Interviewer: The target is a response regulatory domain-containing protein from Bacteria candidate phyla.

Target sequence: MRATPLAGVRILLVDDDELVRDSLQEFFVECGAVVVAAASARAGLKAFTQAPPDVLVSDLRMPPGEDGFWLIAAVRALRPEQGGEVPAVAVTGDVIAASQAMAAGFHAVHGKPPRLPDLAALVARLAGVA

Starting binder: NEEEELEEIYRFLKRLLRLLKRQLRRVERYIRRRARDADDDDDDDDEERTRRAYAWQQLLERWIYDIEQAIEEIEEALA

Co-folded model of the target and the binder:
Amino acid sequence: MRATPLAGVRILLVDDDELVRDSLQEFFVECGAVVVAAASARAGLKAFTQAPPDVLVSDLRMPPGEDGFWLIAAVRALRPEQGGEVPAVAVTGDVIAASQAMAAGFHAVHGKPPRLPDLAALVARLAGVA
Amino acid sequence: NEEEELEEIYRFLKRLLRLLKRQLRRVERYIRRRARDADDDDDDDDEERTRRAYAWQQLLERWIYDIEQAIEEIEEALA
């Protein structure tokens, strides 16, 4: 792993758990990424359309309200120039939700708690910098 | 070269370890505060928040352990 494995990579991080969201954001920033964080699927979609990221990292379960499945469906309905084909990673501890994520439009699924080196490597690869 | 690359990774992991330990201390204070303020009428939202904090504590402890092992391996390689 390089010292800044995500240098310049723009990440949209969506997770309703403040503690996990803050921890992952600090981790990605330490890796050199530019991070926008959102606490809900709706806030995530708003941030996405304002500035499409290089990689979307999203939780699947975000009660109450819309979840990560809603978010990825909305993103995939966008045109490619609006980010509709963005690489996306689902981060979840829910085994059933994980089994559905690839069909929903995510490129990869990572468990909770994530292993940080593996998650950084996955994001770097999907962003095309590794 | 390879040694320079290991030294860069080593410095990065040391910074990351410091960050994760700071986060762990924050979570531990949060958990202690919730335990002190708990009463007999805890609701479902309080139980969920407590459960999430313990899960996050376990996540941070695992991350710290993994990073410490990686640092140890690099220190052996640089010796």
């Amino acid at each position: 792993m390089r010292a800044t494995p995500l240098a310049g990579v723009r990440i949209l991080l969506v997770d309703d758990d403040e503690l996990v969201r803050d921890s992952l954001q600090e981790f990605f920033v330490e890796c050199g990424a530019v991070v926008v964080a959102a606490a809900s699927a709706r806030a995530g979609l708003k941030a996405f359309t304002q500035a499409p990221p290089d990689v979307l990292v999203s939780d699947l379960r975000m009660p109450p309200g819309e979840d990560g499945f809603w978010l990825i469906a909305a993103v995939r309905a966008l045109r490619p120039e609006q980010g509709g084909e963005v690489p996306a990673v689902a981060v979840t501890g829910d085994v059933i939700a994980a089994s559905q994520a690839m069909a929903a439009g995510f490129h990869a699924v990572h468990g909770k708690p994530p292993r940080l080196p593996d998650l950084a490597a996955l994001v770097a690869r999907l962003a095309g910098v590794a | 070269n390879e040694e320079e690359e290991l030294e860069e990774i080593y410095r990065f992991l040391k910074r990351l370890l410091r960050l994760l330990k700071r986060q762990l201390r924050r979570v531990e204070r949060y958990i202690r505060r919730r335990a002190r303020d708990a009463d007999d009428d805890d609701d479902d939202d309080d139980e969920e928040r407590t459960r999430r904090a313990y899960a996050w504590q376990q996540l941070l402890e695992r991350w710290i352990y993994d990073i410490e092992q990686a640092i140890e391996e690099i220190e052996e390689a640089l010796a």

All structures and binding effects here are computed, not measured.

What does changing the binder's leucine 19 to arginine do?

Designer: It ranks worse. Neither it nor the starting binder has a reliable pose on the target, so contacts cannot say why. The start remains the baseline.

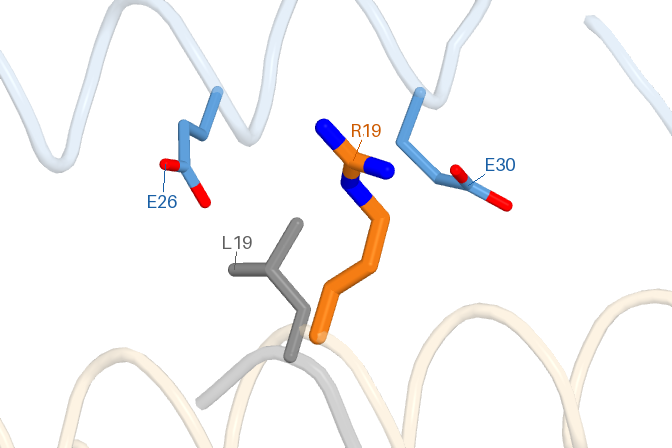
Leucine 19 to arginine, with the old side chain in gray, the new in orange, and target Glu26 and Glu30 in blue. These views use one predicted model apiece and draw its polar contacts as dashes; a bond that most other predictions lack is treated as absent in the text.

Interviewer: And leucine 60 to methionine, in the second helix?

Designer: That is predicted to be harmless, but no help. The binder's placement stays uncertain, and leucine is retained.

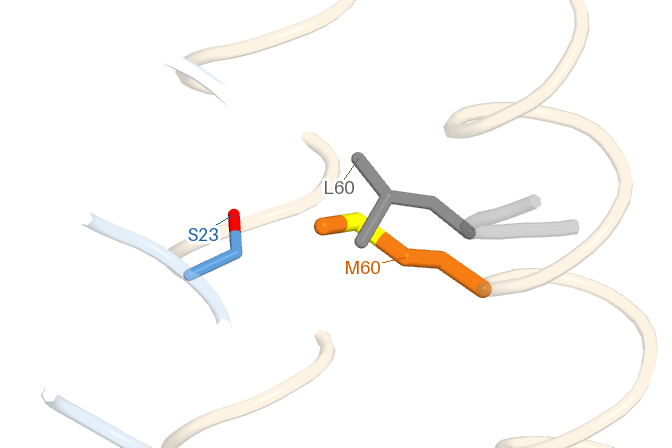
Leucine 60 to methionine, with target Ser23.

Interviewer: What about arginine 15 to methionine with leucine 19 to isoleucine?

Designer: The design ranks about the same. These first-helix replacements still leave the pose unresolved, and neither is kept.

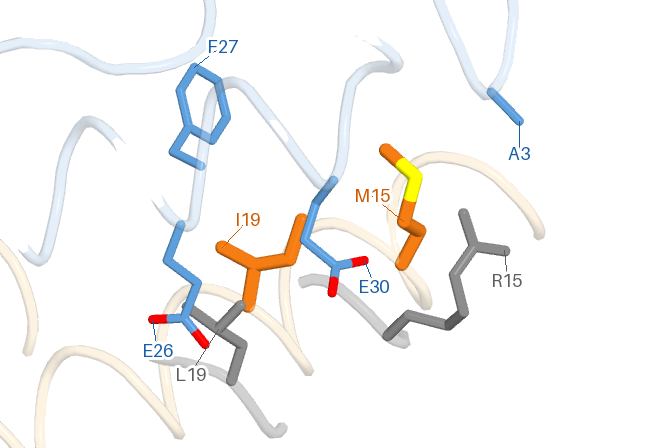
Leucine 19 to isoleucine and arginine 15 to methionine, with target Ala3, Glu26, Phe27 and Glu30.

Interviewer: How does leucine 59 to histidine fare?

Designer: It ranks better and becomes the baseline. A credible pose emerges, with His59 on the second helix resting against Pro113 and Arg115 in a target loop. A polar side chain may suit that loop better than leucine does.

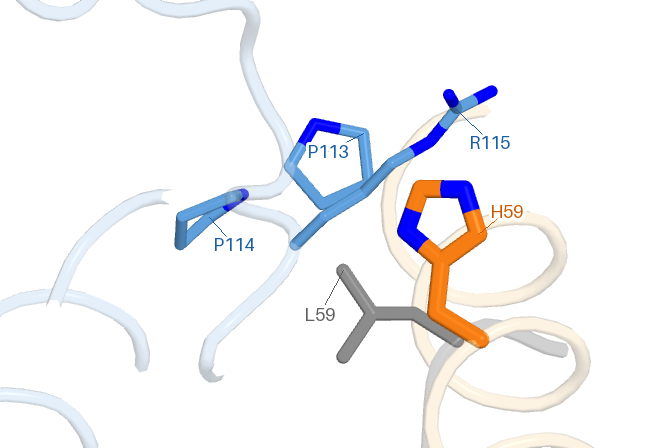
Leucine 59 to histidine, with the old binder overlaid on the new pose beside target Pro113, Pro114 and Arg115.

Interviewer: And glutamate 3 to arginine with glutamine 23 to isoleucine?

Designer: Predicted binding is far stronger, and both are carried forward. Binder position 3 has no lasting target contact either way. Gln23 lay against target Ser23 and hydrogen-bonded to its backbone, whereas Ile23 keeps only the packing. Elsewhere, binder Val27 meets target Leu19, Arg49 forms a salt bridge with target Asp16, and Trp56 hydrogen-bonds to the backbone of target Pro114. The binder seems to seat better, though neither replacement can be credited alone.

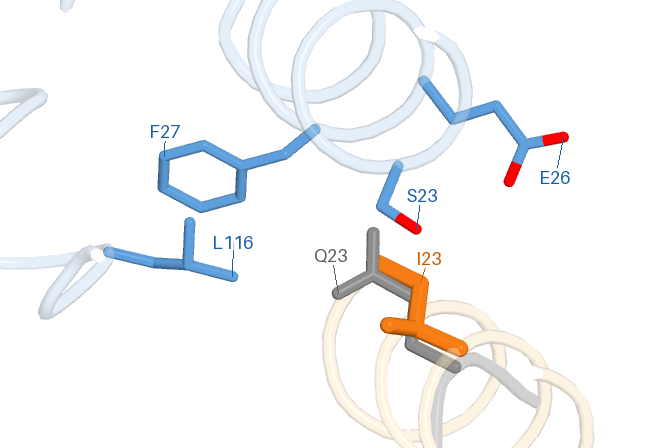
Glutamine 23 to isoleucine, with target Ser23, Glu26, Phe27 and Leu116.

Interviewer: What happens with leucine 19 to histidine?

Designer: It is predicted to be severely damaging. The binder's Leu19 nestled against Glu26, Phe27 and Glu30 on a target helix, and with histidine there is no dependable pose. That spot probably needs nonpolar packing, so leucine stays.

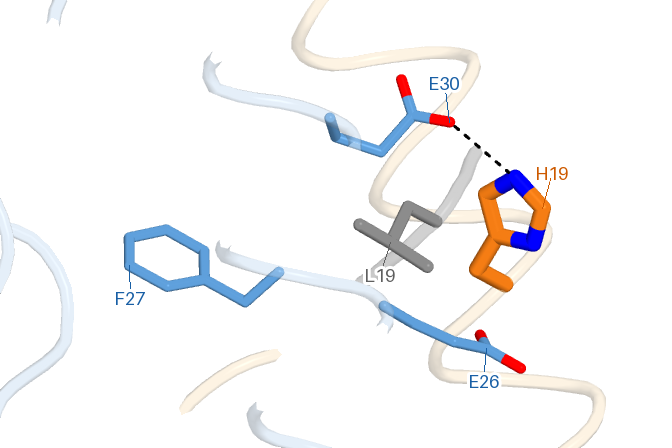
Leucine 19 to histidine, with target Glu26, Phe27 and Glu30.

Interviewer: And isoleucine 23 to valine?

Designer: It ranks far worse and is dropped. Valine still touches target Ser23, but binder Phe12 loses target Pro5, Glu30 and Cys31, while Trp63 picks up target Arg115. Removing a single carbon may shift how the whole helix lies.

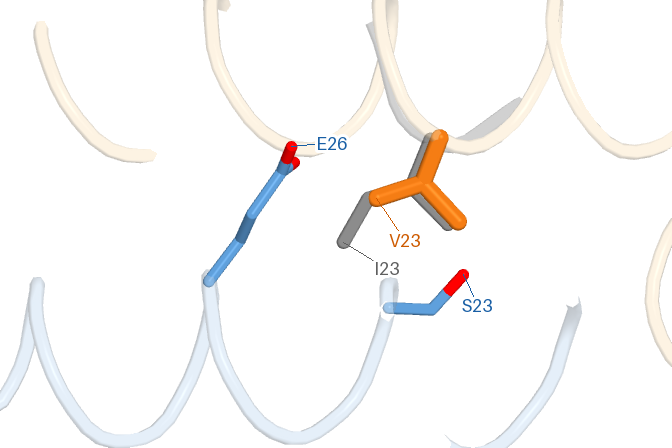
Isoleucine 23 to valine, with target Ser23 and Glu26.

Interviewer: What of phenylalanine 12 to leucine, histidine 59 to glutamine and tryptophan 63 to arginine?

Designer: Together they are predicted to be advantageous, making a new baseline. Phe12 covered the target's Met1, Ala3, Pro5, Glu30 and Cys31, while the smaller Leu12 meets its Arg2 and Ala3. Gln59 stays against target Arg115, but hydrogen-bonds to the backbone of target Pro113, whereas histidine bonded to Arg115. Trp63 lay on target Phe27, Leu116 and Pro117, and Arg63 only grazes that proline.

Binder Arg15, Leu16 and Ile23 also lose some packing. However, Arg15 gains hydrogen bonds to the target backbone at Ala3 and Glu30, and binder Arg22 forms a salt bridge with that glutamate. These polar links may outweigh the lost packing, but each replacement's share is unknown.

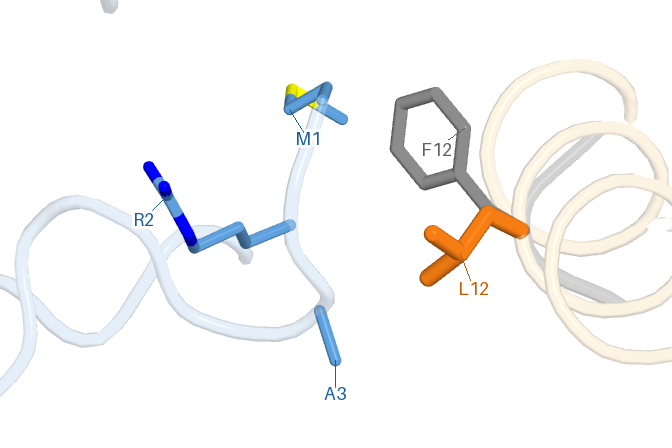
Phenylalanine 12 to leucine, with the old binder overlaid on the new pose beside target Met1, Arg2 and Ala3.

Interviewer: How about arginine 52 to methionine?

Designer: Predicted binding is stronger, so Met52 joins the baseline. Arg52 touched target Gly93 and sat near target Lys112, another positive charge. Methionine fits against target Val20, Lys112 and Pro113, probably relieving repulsion while adding nonpolar contact.

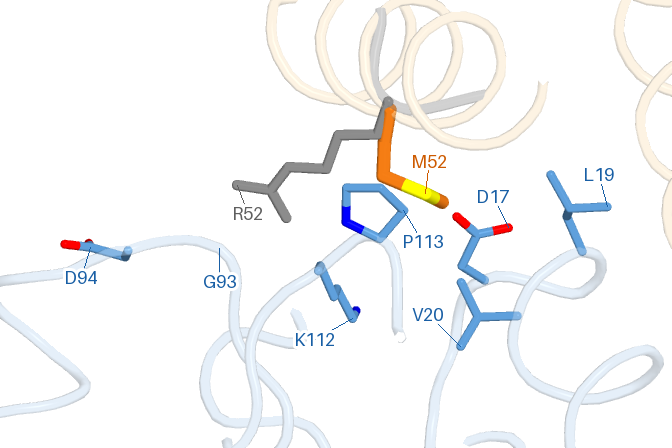
Arginine 52 to methionine, with target residues including Val20, Gly93, Lys112 and Pro113.

Interviewer: And methionine 52 to phenylalanine, tryptophan 56 to phenylalanine and glutamine 59 to tyrosine?

Designer: That design ranks worse and is set aside. Phe52 reaches more of the target, adding Leu19 and Pro114. But Phe56 gives up target Leu19, Val20 and Leu116 and, lacking tryptophan's ring NH, the hydrogen bond to Pro114. Tyr59 bonds to the target backbone at Leu116 instead of Pro113. The losses at position 56 are a plausible cause, though not an isolated one.

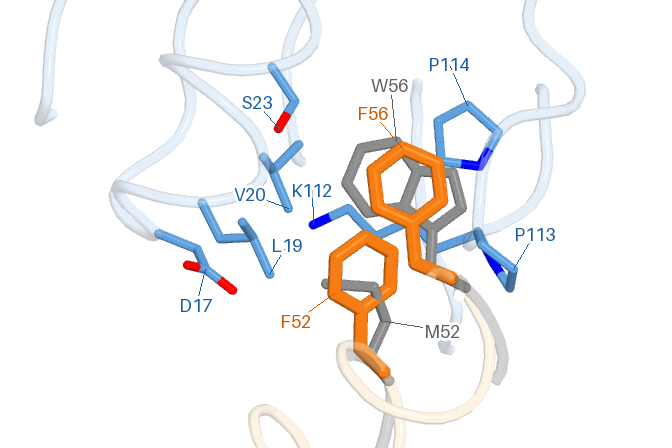
Tryptophan 56 to phenylalanine and methionine 52 to phenylalanine, with target residues including Leu19, Val20, Pro113 and Pro114.

Interviewer: What comes of leucine 12 to tyrosine with arginine 63 to tyrosine?

Designer: The pair is predicted to be harmful and is not kept. Tyr12 holds target Ala3 but loses Met1, while Tyr63 settles against target Arg115 and Pro117. Although some packing is gained, target Glu30 loses its backbone hydrogen bond from binder Arg15 and its salt bridge with binder Arg22, which may matter more.

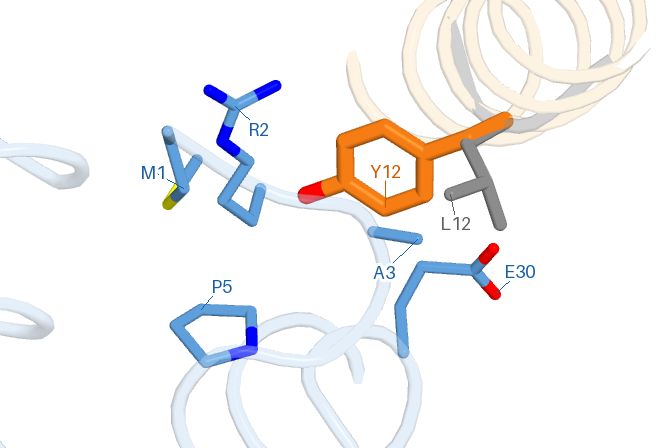
Leucine 12 to tyrosine, with the old binder overlaid on the new pose beside target Met1, Arg2, Ala3, Pro5 and Glu30.

Interviewer: And leucine 12 to tyrosine alone?

Designer: It is predicted to be tolerated, with no gain, so leucine stays. Tyrosine touches target Met1, where leucine also reached Ala3. This points to Tyr63, alone or in combination, as the previous design's problem.

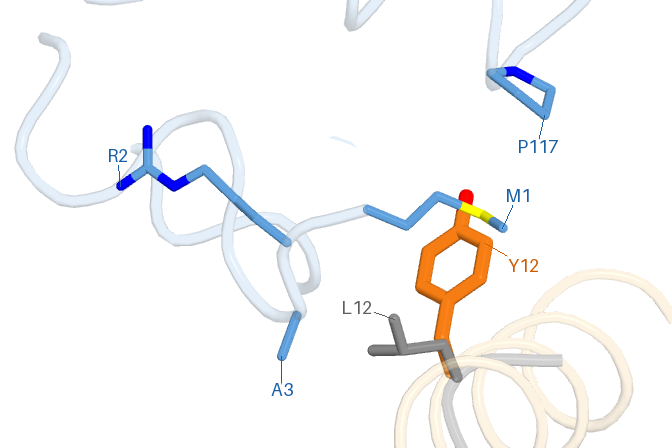
Leucine 12 to tyrosine, with target Met1, Arg2, Ala3 and Pro117.

Interviewer: What does leucine 13 to alanine do?

Designer: Predicted binding is about the same, and the baseline stands. Leu13 only brushed target Met1, so alanine, with no persistent contact, presumably gives up little.

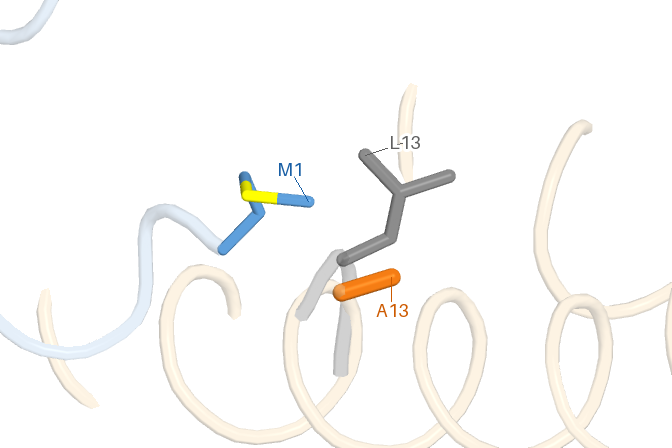
Leucine 13 to alanine, with target Met1.

Interviewer: And aspartate 45 to glutamate?

Designer: It ranks about level and is not adopted. Asp45 skimmed target Pro63, while the longer glutamate comes near the similarly charged target Asp16. Any repulsion there appears to cost little.

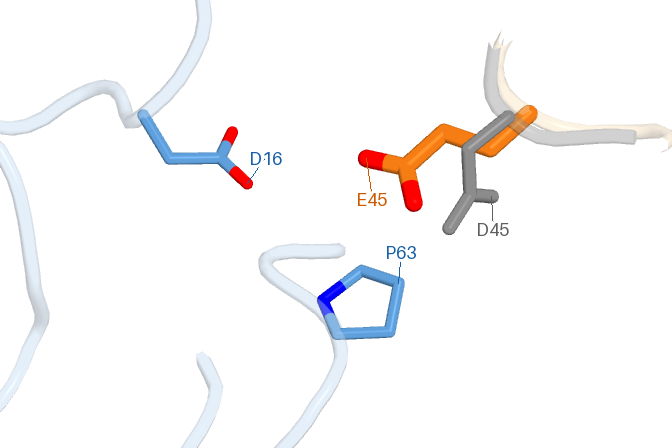
Aspartate 45 to glutamate, with target Asp16 and Pro63.

Interviewer: How do arginine 49 to lysine and tryptophan 56 to serine fare together?

Designer: Predicted binding is far weaker, and both are discarded. Lys49 still touches target Asp17 but lacks the salt bridge to Asp16. Trp56 spanned the target's Leu19, Val20, Ser23, Pro113, Pro114 and Leu116, whereas serine scarcely reaches Pro113. Losing the large ring probably hollows out the interface, though the missing salt bridge may contribute.

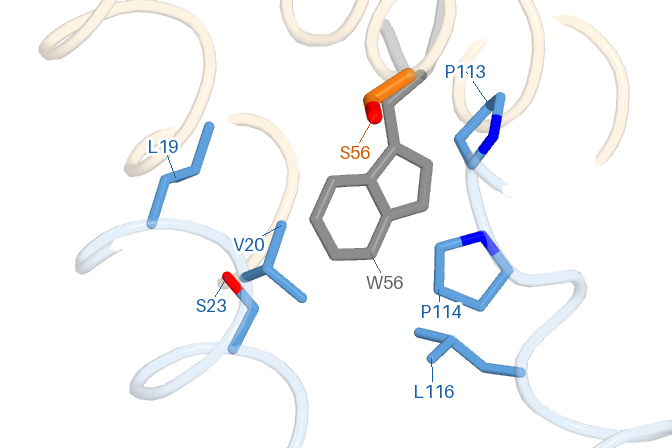
Tryptophan 56 to serine, with target Leu19, Val20, Ser23, Pro113, Pro114 and Leu116.

Interviewer: And valine 27 to tyrosine with arginine 63 to phenylalanine?

Designer: They are predicted to be very damaging, so the baseline holds. Tyr27 meets target Leu19 as valine did, and Phe63 gains packing against target Leu116 and Pro117. As in the Tyr63 design, binder Arg15 loses its backbone hydrogen bond to target Glu30, and Arg22 its salt bridge there. An aromatic at 63 may draw the binder away from those links, but Tyr27's bulk could also matter.

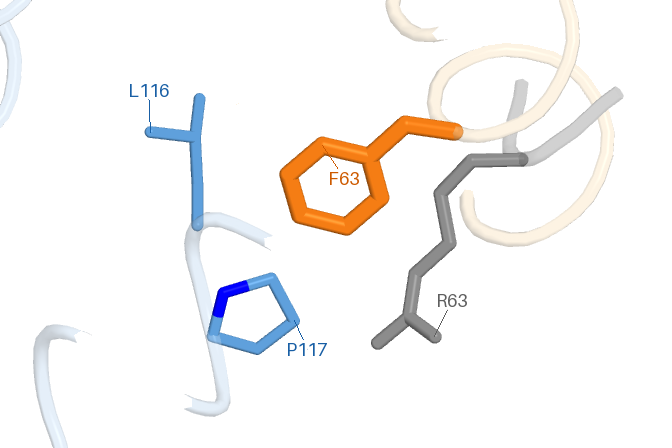
Arginine 63 to phenylalanine, with target Leu116 and Pro117.

Interviewer: What about isoleucine 9 to aspartate?

Designer: That is predicted to be harmless, without earning a place. Neither side chain consistently contacts the target, which likely explains the unchanged ranking.

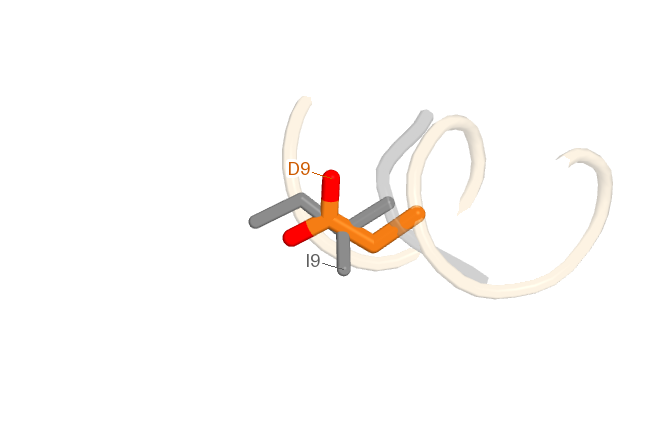
Isoleucine 9 to aspartate, with no target residue near enough to draw.

Interviewer: And leucine 13 to glutamate with tyrosine 30 to arginine?

Designer: The design ranks about the same and is not carried forward. Glu13 loses a faint contact with target Met1. Arg30 keeps tyrosine's contact with target Leu19 and adds salt bridges to target Asp17 and Glu18, while binder Asp45 and Arg49 gain bridges too. But binder Arg22 loses its bridge to target Glu30, and Leu12 and Ile23 each lose a packing partner. Gains and losses may cancel.

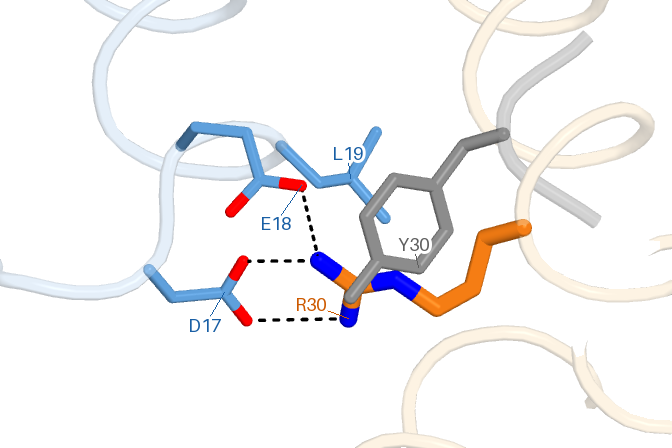
Tyrosine 30 to arginine, with target Asp17, Glu18 and Leu19.

Interviewer: Which design is best overall?

Designer: The one carrying Arg3, Leu12, Ile23, Met52, Gln59 and Arg63. It ranks far better than the start, and its interface is modelled with confidence.

Its sequence: NEREELEEIYRLLKRLLRLLKRILRRVERYIRRRARDADDDDDDDDEERTRMAYAWQQQLERRIYDIEQAIEEIEEALA

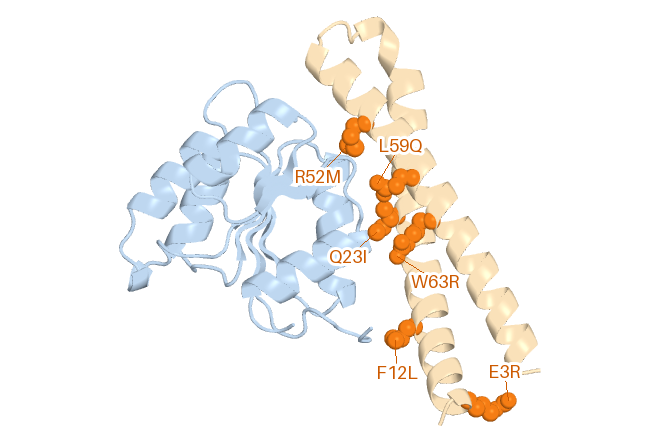
The whole final complex, with the target in pale blue, the binder in pale orange and side chains that differ from the start as orange spheres.

Interviewer: What does this target want from a binder?

Designer: The predictions favor a nonpolar core built from both helices. On the second, Trp56 spans the target's helix and proline-rich loop and hydrogen-bonds to the Pro114 backbone. Beside it, uncharged Met52 suits target Val20 and Lys112, and polar Gln59 bonds to the target backbone at Pro113. On the first helix, binder Leu19 and Ile23 cover target Phe27, while Val27 and Tyr30 cover target Leu19.

Around that core, they favor binder arginines facing target acids: Arg15 and Arg22 at Glu30, Arg22 and Arg26 at Glu26, Arg33 at Glu18, and Arg49 at Asp16. Binder positions 9, 12, 13 and 45 appear more forgiving.

They disfavor histidine or arginine at binder position 19, shortening Ile23 to valine, and a positive charge at 52. Judging only from combined replacements, they also disfavor shrinking Trp56, or adding aromatic packing at 63 at the expense of the polar links to target Glu30.